# Mutating a nanobody against a Bacillota DUF1048 protein

The target was a DUF1048 domain-containing protein from Bacillota.

Target sequence: MEINIFSILQRWKQEKAEYRRYKKRINSLPRDYQIVMNEIENFLWTSAADHDSAMFMFKVLQDVLEFFESKAQEGMDVLDVVGQDVGGFCDDLLHELQGQTWNGKRKEQLNENIRKKLGRGE

Starting nanobody, numbered sequentially along the chain: EVQLLESGGGEVQPGGSLRLSCAASGFTFSDYRMHWYRQAPGKQREWVSTITQEGITFYAESVKGRFTISRDNAKNTLYLQMSSLRAEDTAVYYCARLRNLDGLYFVWGQGTLVTVKP

Backbone model:
């Protein structure tokens, strides 16, 4: 069976009350925010390579959700929040977290995760 | 600590020009996208422009062709060259960087006031 990160995340999403609360909160956003949130979700999930990356991406998505809730409450247009380059917005999300926690052990873990992925005969 | 300090605001006649600067400290400036936002009295803060680490630029439709964002990574400084200024450009202009530590939020400077007199 092919290991599919979307399949792993689907099982967790179905089993956790945290996932239900997360989806309910997304559905409470203004429509334009929901559209952008769902696209960011798809982008980040397809960027996740393993279980540890998936847990990290869910944390990032929860942070984005809180941010969007705050900016929607302020009345900001969602495109003013993320800018015209949504991919660049996503890169900023990930870069700060990697830069803040980056050290010898974390560099080695990132390298090891990549080696595992490339070494798998899928 | 991430700090941003805007300068260069002032009064100008319609059609005039100003250059805003933003001095950055407390982070590796060249690693981050940088933004300008503005807020007119009684209005929502709105995005003006973004420049990527590689120097690719994006502009709000309302400022395209009149404003130019640039960066000098050696000086840790972000710029906004404004020309053909209009009354509706009157606002406090903010330099911003996205931060994702203990939550996601913009780090803002204190802002610099641009007034375009009628």
């Amino acid at each position: 069976m092919e290991i599919n990160i979307f399949s792993i995340l689907q099982r967790w999403k179905q089993e956790k009350a945290e996932y239900r609360r997360y989806k309910k909160r997304i559905n409470s956003l203004p429509r334009d925010y929901q559209i952008v949130m769902n696209e960011i979700e798809n982008f980040l999930w397809t960027s996740a390579a393993d279980h540890d990356s998936a847990m990290f991406m869910f944390k990032v998505l929860q942070d984005v959700l809180e941010f969007f809730e705050s900016k929607a409450q302020e009345g900001m247009d969602v495109l003013d929040v993320v800018g015209q380059d949504v991919g660049g917005f996503c890169d900023d999300l990930l870069h700060e977290l990697q830069g803040q926690t980056w050290n010898g052990k974390r560099k080695e873990q990132l390298n090891e995760n990549i080696r595992k992925k490339l070494g798998r005969g899928e | 600590e991430v700090q941003l300090l805007e300068s260069g605001g002032g009064e100008v006649q319609p059609g005039g020009s100003l250059r805003l600067s933003c001095a950055a400290s407390g982070f590796t400036f060249s690693d981050y996208r940088m933004h300008w936002y503005r807020q007119a009295p009684g209005k929502q803060r709105e995005w003006v422009s973004t420049i990527t680490q590689e120097g690719i630029t994006f502009y709000a439709e309302s400022v395209k062709g009149r404003f130019t964002i640039s960066r000098d990574n050696a000086k840790n400084t972000l710029y906004l060259q404004m020309s053909s200024l209009r009354a509706e450009d009157t606002a406090v202009y903010y330099c911003a960087r996205l931060r994702n530590l203990d939550g996601l939020y913009f780090v803002w400077g204190q802002g610099t006031l641009v007034t375009v007199k009628p």

None of these binders was made or tested; structures and outcomes alike are computed predictions.

## N100P

Against the starting design, the N100P mutant lost heavily on predicted affinity. In CDR3, N100 had hydrogen-bonded to the target's L93 backbone and packed against its E96 and L97. Proline lacks that side-chain amide and constrains the loop; either could explain why no reliable pose emerged.

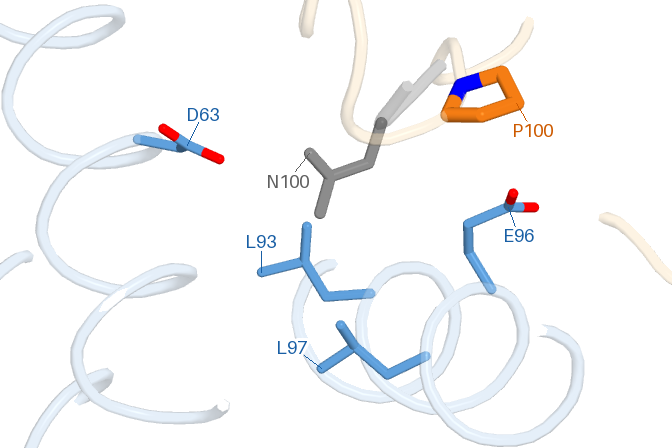
N100P beside target D63, L93, E96 and L97, with the old side chain gray, the new orange and target residues blue. Only one of the repeated predictions is pictured each time, with dashes for its possible hydrogen bonds; only those that persist from model to model count as bonds in the text.

## Y32A, F58H and R99N

With Y32A, F58H and R99N, the modelled grip loosened sharply. The binder's Y32 and F58 had rested on target H95 and D85, respectively, while R99 formed a salt bridge with target E96. Each CDR was altered and the mutant could not be placed confidently, so no single cause stood out.

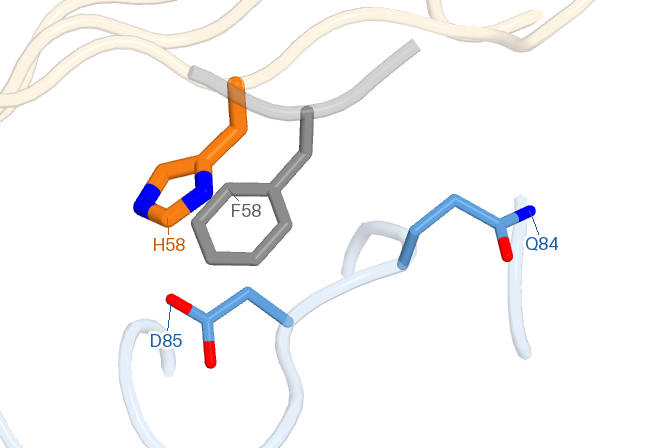
F58H beside target Q84 and D85.

## R33S, L98T and L104I

Under R33S, L98T and L104I, the predicted interface became much weaker, with no dependable pose. In CDR1, R33 had paired with target D92, while the two CDR3 leucines covered a hydrophobic patch including target V64, F67, F89 and L93. Beta-branched replacements may have fitted that patch poorly.

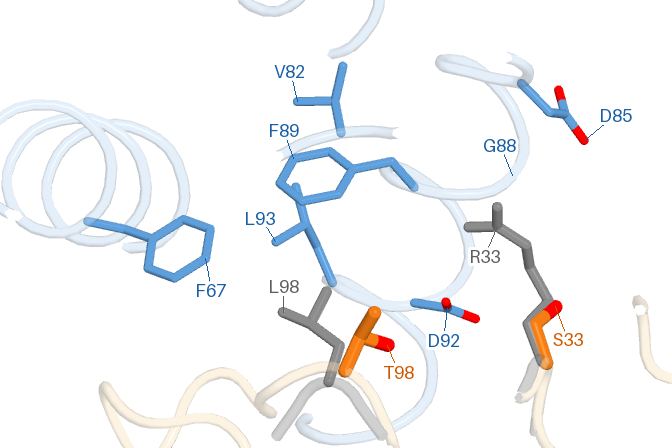
R33S and L98T overlaid on the earlier pose, near target F67, F89 and D92.

## Y105G

Y105G fell far behind the running best in predicted affinity. This CDR3 tyrosine had only grazed target F67, so its contacts did not explain the loss. Glycine may have left the loop too flexible.

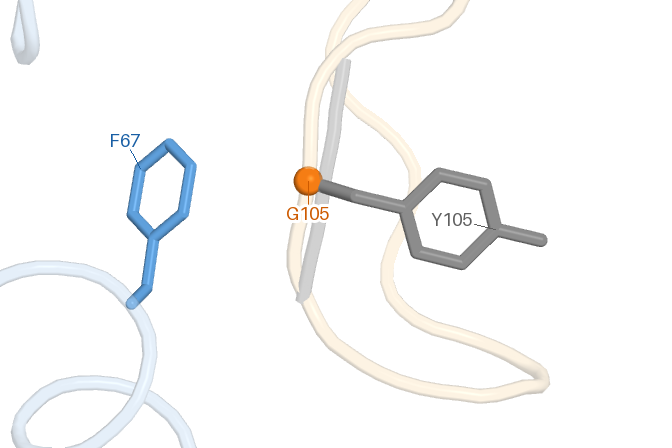
Y105G beside target F67.

## R33Y, L101Y and Y105I

The computed grip of the R33Y, L101Y and Y105I mutant slackened greatly, leaving its placement uncertain. Tyrosine could not keep R33's salt bridge to target D92. The binder's L101 and Y105 had scarcely met the target, though replacing them may have disturbed CDR3.

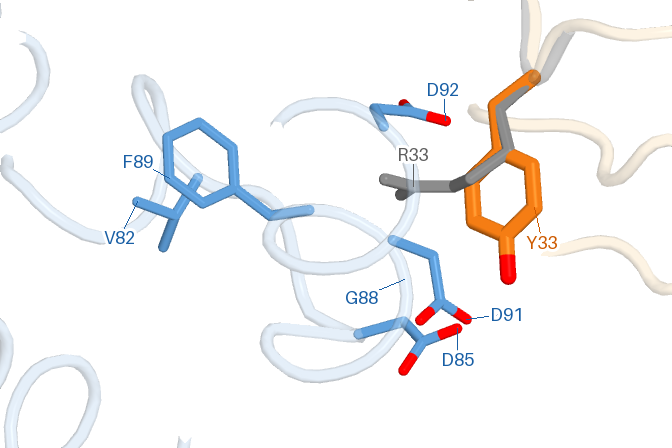
R33Y overlaid on the earlier pose, near target D85, G88 and D92.

## Y32S, R99N and F106L

Y32S, R99N and F106L weakened the modelled interface severely. The original side chains had met target H95, E96 and F67, respectively. Removing two aromatic rings and a salt bridge plausibly cost too much, but there was no trustworthy pose to inspect.

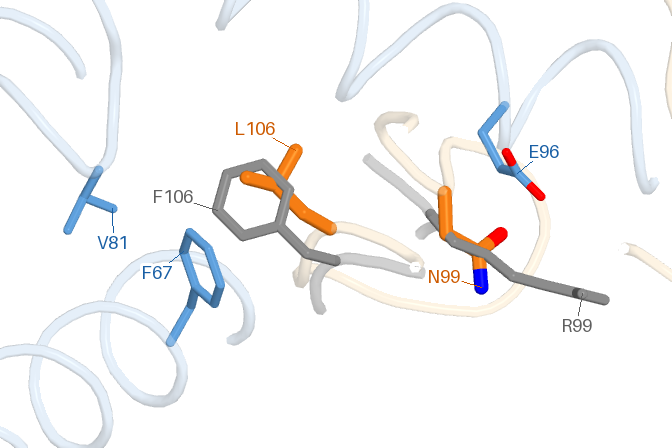
F106L and R99N overlaid on the earlier pose, near target F67, V81 and E96.

## T52N

T52N won on predicted affinity and became the running best. Neither threonine nor asparagine at this CDR2 position held a steady contact with the target, so direct contacts left the gain unexplained.

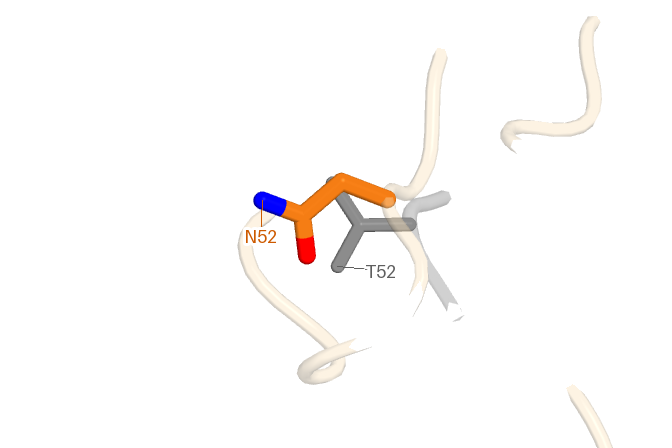
T52N, with no target residue near enough to draw.

## Y32T, R33F and F106L

With Y32T, R33F and F106L, the predicted grip loosened drastically and no clear pose remained. In the running best, R33 had bridged target D85 and D92, which phenylalanine cannot do. The mutant also gave up the ring of Y32 against target H95 and that of F106 against target F67 and K71.

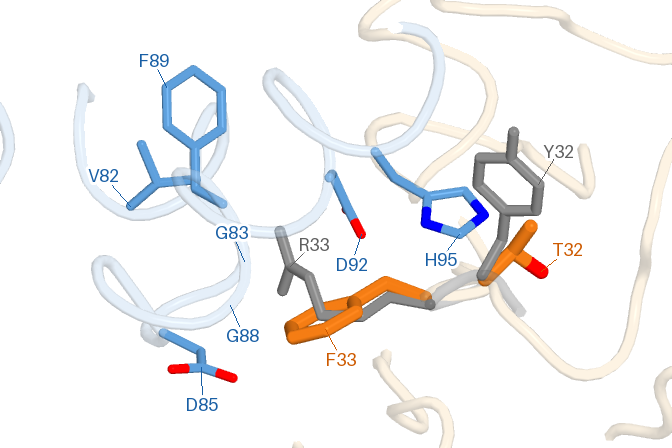
R33F and Y32T overlaid on the earlier pose, near target D85, D92 and H95.

## Y32E and Y59N

Under Y32E and Y59N, the computed interface became far weaker and its geometry uncertain. The binder's Y32 had leaned on target H95, whereas Y59, in CDR2, only brushed target Q84. Glutamate may have been repelled by the target's D92 and E96, although the mutations were not separated.

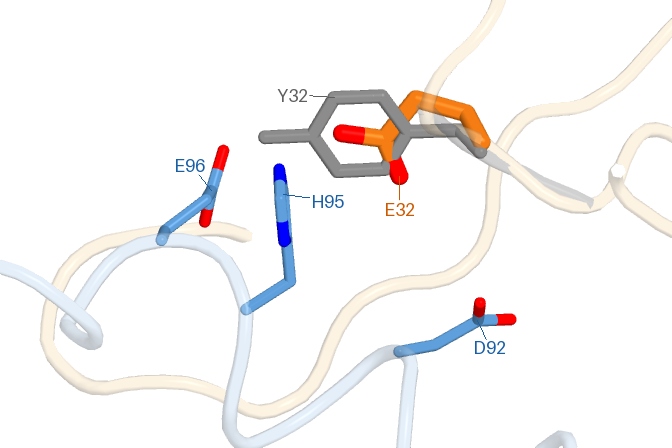
Y32E overlaid on the earlier pose, near target D92, H95 and E96.

## R33S and F106Y

R33S with F106Y beat the running best by a wide margin in predicted affinity, and both were carried forward. S33 traded arginine's salt bridges for side-chain and backbone hydrogen bonds to target D92. Y106 kept a ring on target F67 and added a hydrogen bond to the target's V81 backbone.

Elsewhere, the binder's Y32 gained contacts with target D92 and E96, and its T50 with target G83, while N100 lost its bond to target L93. Serine may have let CDR1 settle closer, but R33S had also appeared in a losing combination, and neither mutation could be credited alone.

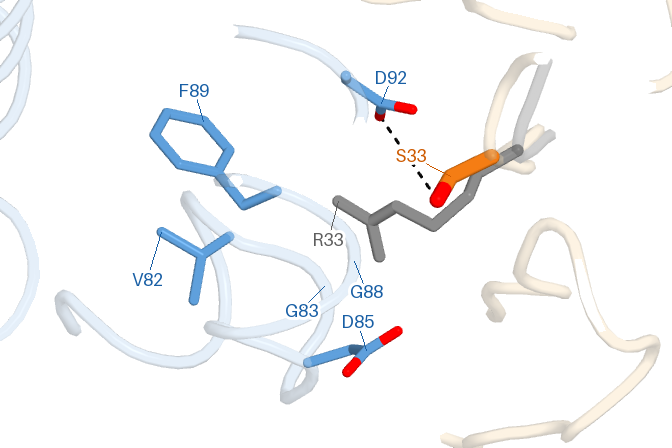
R33S among target D85, G88, F89 and D92.

## N52L, E54M and L104V

The modelled grip of the N52L, E54M and L104V mutant loosened, and the nanobody bound in a different pose. N52, which by now hydrogen-bonded to target D85, became a leucine lying on target D63, V64 and F67, where L104 had been. M54 reached target F56 and V60, whereas E54 had lacked a steady partner, and V104 moved to target S70 and Q73. A greasier CDR2 may have competed with CDR3 for the hydrophobic patch.

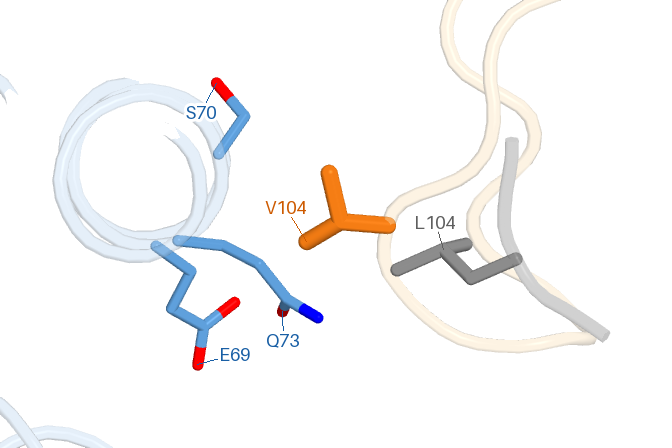
L104V near target E69, S70 and Q73, with the earlier binder overlaid on the mutant's pose.

## E54K, L104I and Y106F

E54K, L104I and Y106F made the predicted interface much weaker. Binder position 54 stayed without a steady partner and I104 kept leucine's neighbours, but F106 lacked the hydroxyl that had bonded to target V81. The binder's L98 also lost contact with target D92, and N100 its bond to target D63, suggesting a subtly shifted CDR3.

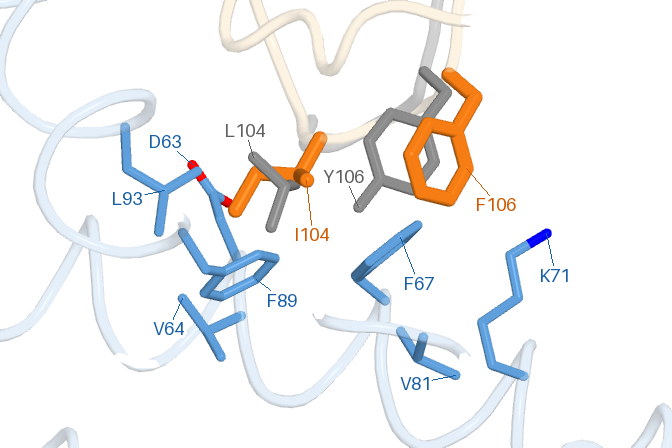
L104I and Y106F among target V64, F67, V81 and L93.

## R99N and L104Y

The R99N and L104Y mutant lost badly on computed affinity and had no convincing pose. Asparagine removed a salt bridge to target E96, and tyrosine may have been too bulky for leucine's place against target V64, F67 and L93.

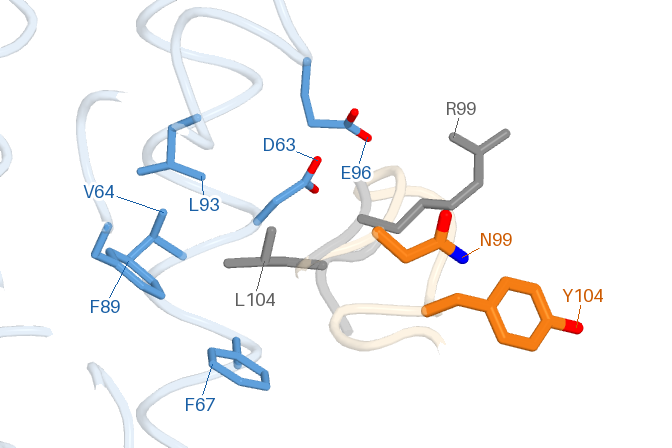
L104Y and R99N overlaid on the earlier pose, near target V64, F67, L93 and E96.

## E54D, L98A and Y106F

With E54D, L98A and Y106F, the expected grip became far looser and the pose unresolved. The binder's E54 had no regular contact, but L98 had packed against target F89, D92 and L93. Alanine probably left a gap there, while phenylalanine again forfeited the bond to target V81.

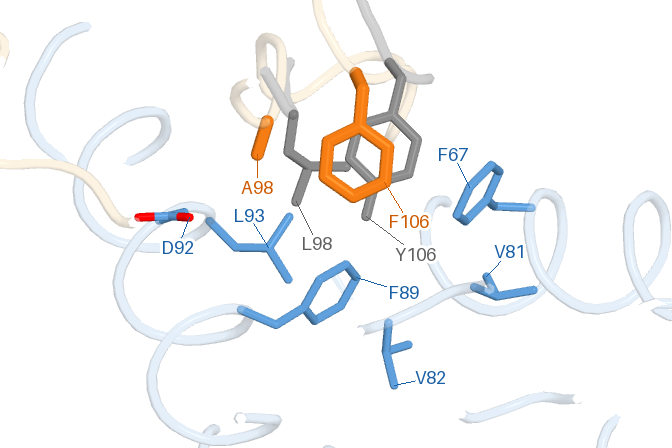
L98A and Y106F among target F67, V81, F89 and L93.

## Q53L, N100L and G103K

Under Q53L, N100L and G103K, the predicted interface became stronger, giving a new running best. In CDR2, L53 exchanged glutamine's hydrogen bonds to target G88 and D92 for packing against D91. L100 replaced a hydrogen bond to target D63 with packing, and kept its packing and backbone bond to target E96. K103 made no steady contact, though its charge may have suited this acidic surface. Their separate contributions remained unknown.

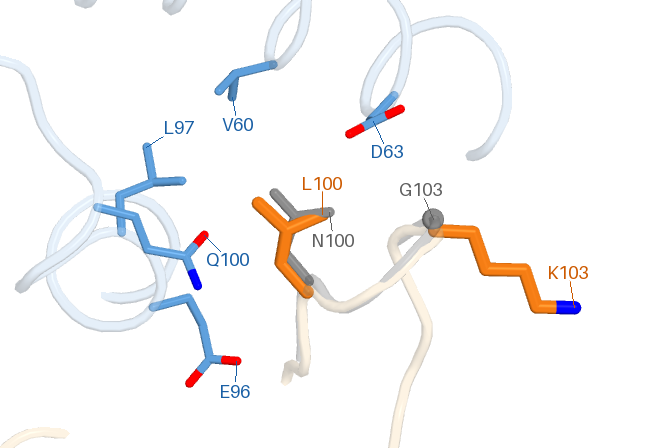
N100L and G103K near target V60, D63, E96 and L97.

## R99S and L100D

R99S with L100D trailed the running best by a long way in modelled affinity. S99 lost the salt bridge to target E96, and D100 put a negative charge beside that same glutamate, probably turning attraction into repulsion. Gains elsewhere, including binder L101 against target V60, did not compensate.

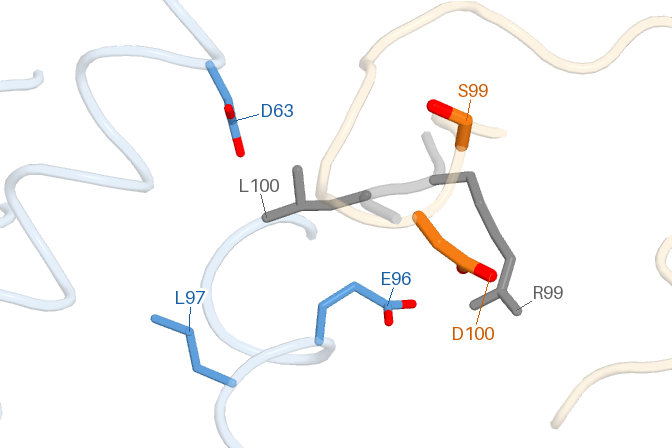
L100D and R99S beside target D63, E96 and L97.

## D102N

The predicted grip of D102N neither tightened nor loosened appreciably, and the mutation was not kept. This CDR3 aspartate had only skimmed target K59 and D63, and asparagine still skimmed D63, consistent with the charge mattering little.

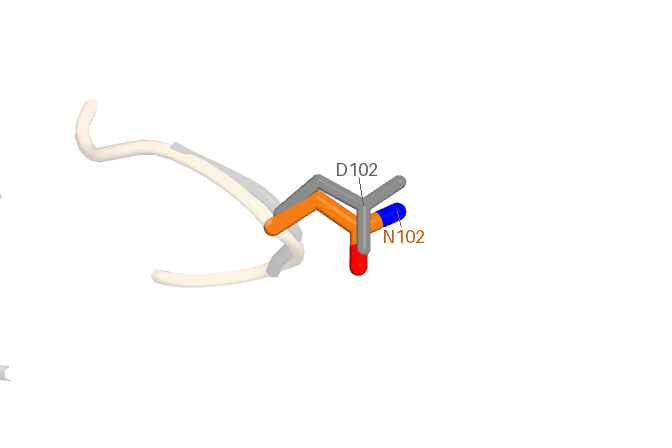
D102N, with no target residue near enough to draw.

## F58Y and D102P

F58Y and D102P left the computed interface much weaker. Y58 preserved the packing against target Q84 and D85, and P102 had no steady contact. However, R99 lost its salt bridge to target E96, and L100 its contact with target D63, suggesting that proline had distorted CDR3.

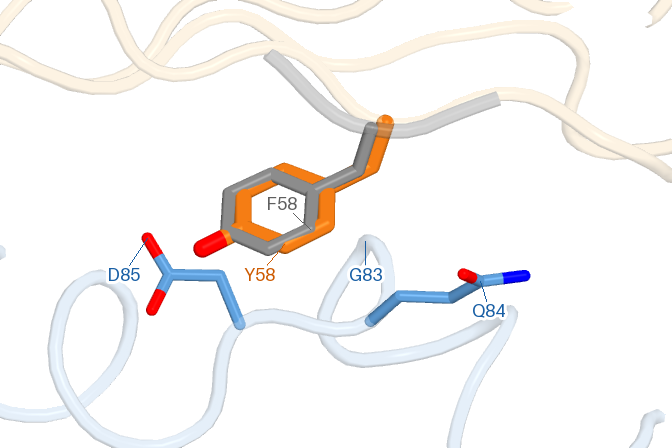
F58Y beside target G83, Q84 and D85.

## What this target wants from a binder

The best design overall carried R33S, T52N, Q53L, N100L, G103K and F106Y, and was predicted to bind far better than the start.

Final sequence: EVQLLESGGGEVQPGGSLRLSCAASGFTFSDYSMHWYRQAPGKQREWVSTINLEGITFYAESVKGRFTISRDNAKNTLYLQMSSLRAEDTAVYYCARLRLLDKLYYVWGQGTLVTVKP

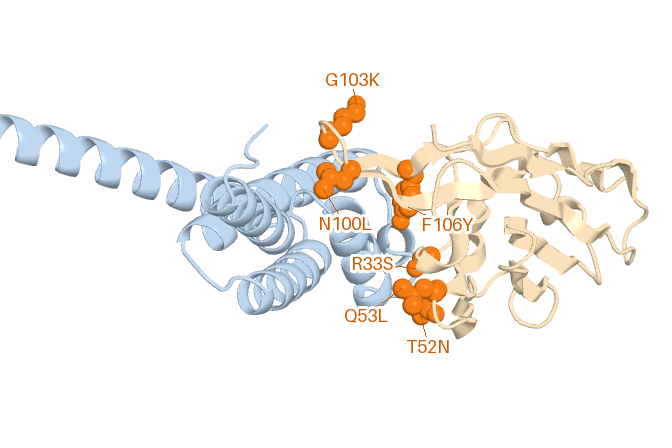
The final complex, with the target pale blue, the binder pale orange and side chains that differ from the start as orange spheres.

The predictions favored covering the target's hydrophobic V64, F67, F89 and L93 with leucines at binder positions 98 and 104, plus a tyrosine at 106 that also bonded to the target's V81 backbone. On the neighbouring acidic surface, they favored arginines at 97 and 99 facing target E96, tyrosine at 32 across target H95 and E96, and small hydrogen-bonding residues at 33 and 52 for target D92 and D85. Leucines at 53 and 100 added packing, while framework Y37 and W47 and CDR2 F58 held the target's D80 to D85 stretch.

They disfavored proline at binder position 100 and glycine at 105. Less certainly, because these mutations came in groups, they argued against losing the ring at 32 or the charge at 99, reshaping L98 or L104, adding proline at 102, and placing acids near target E96.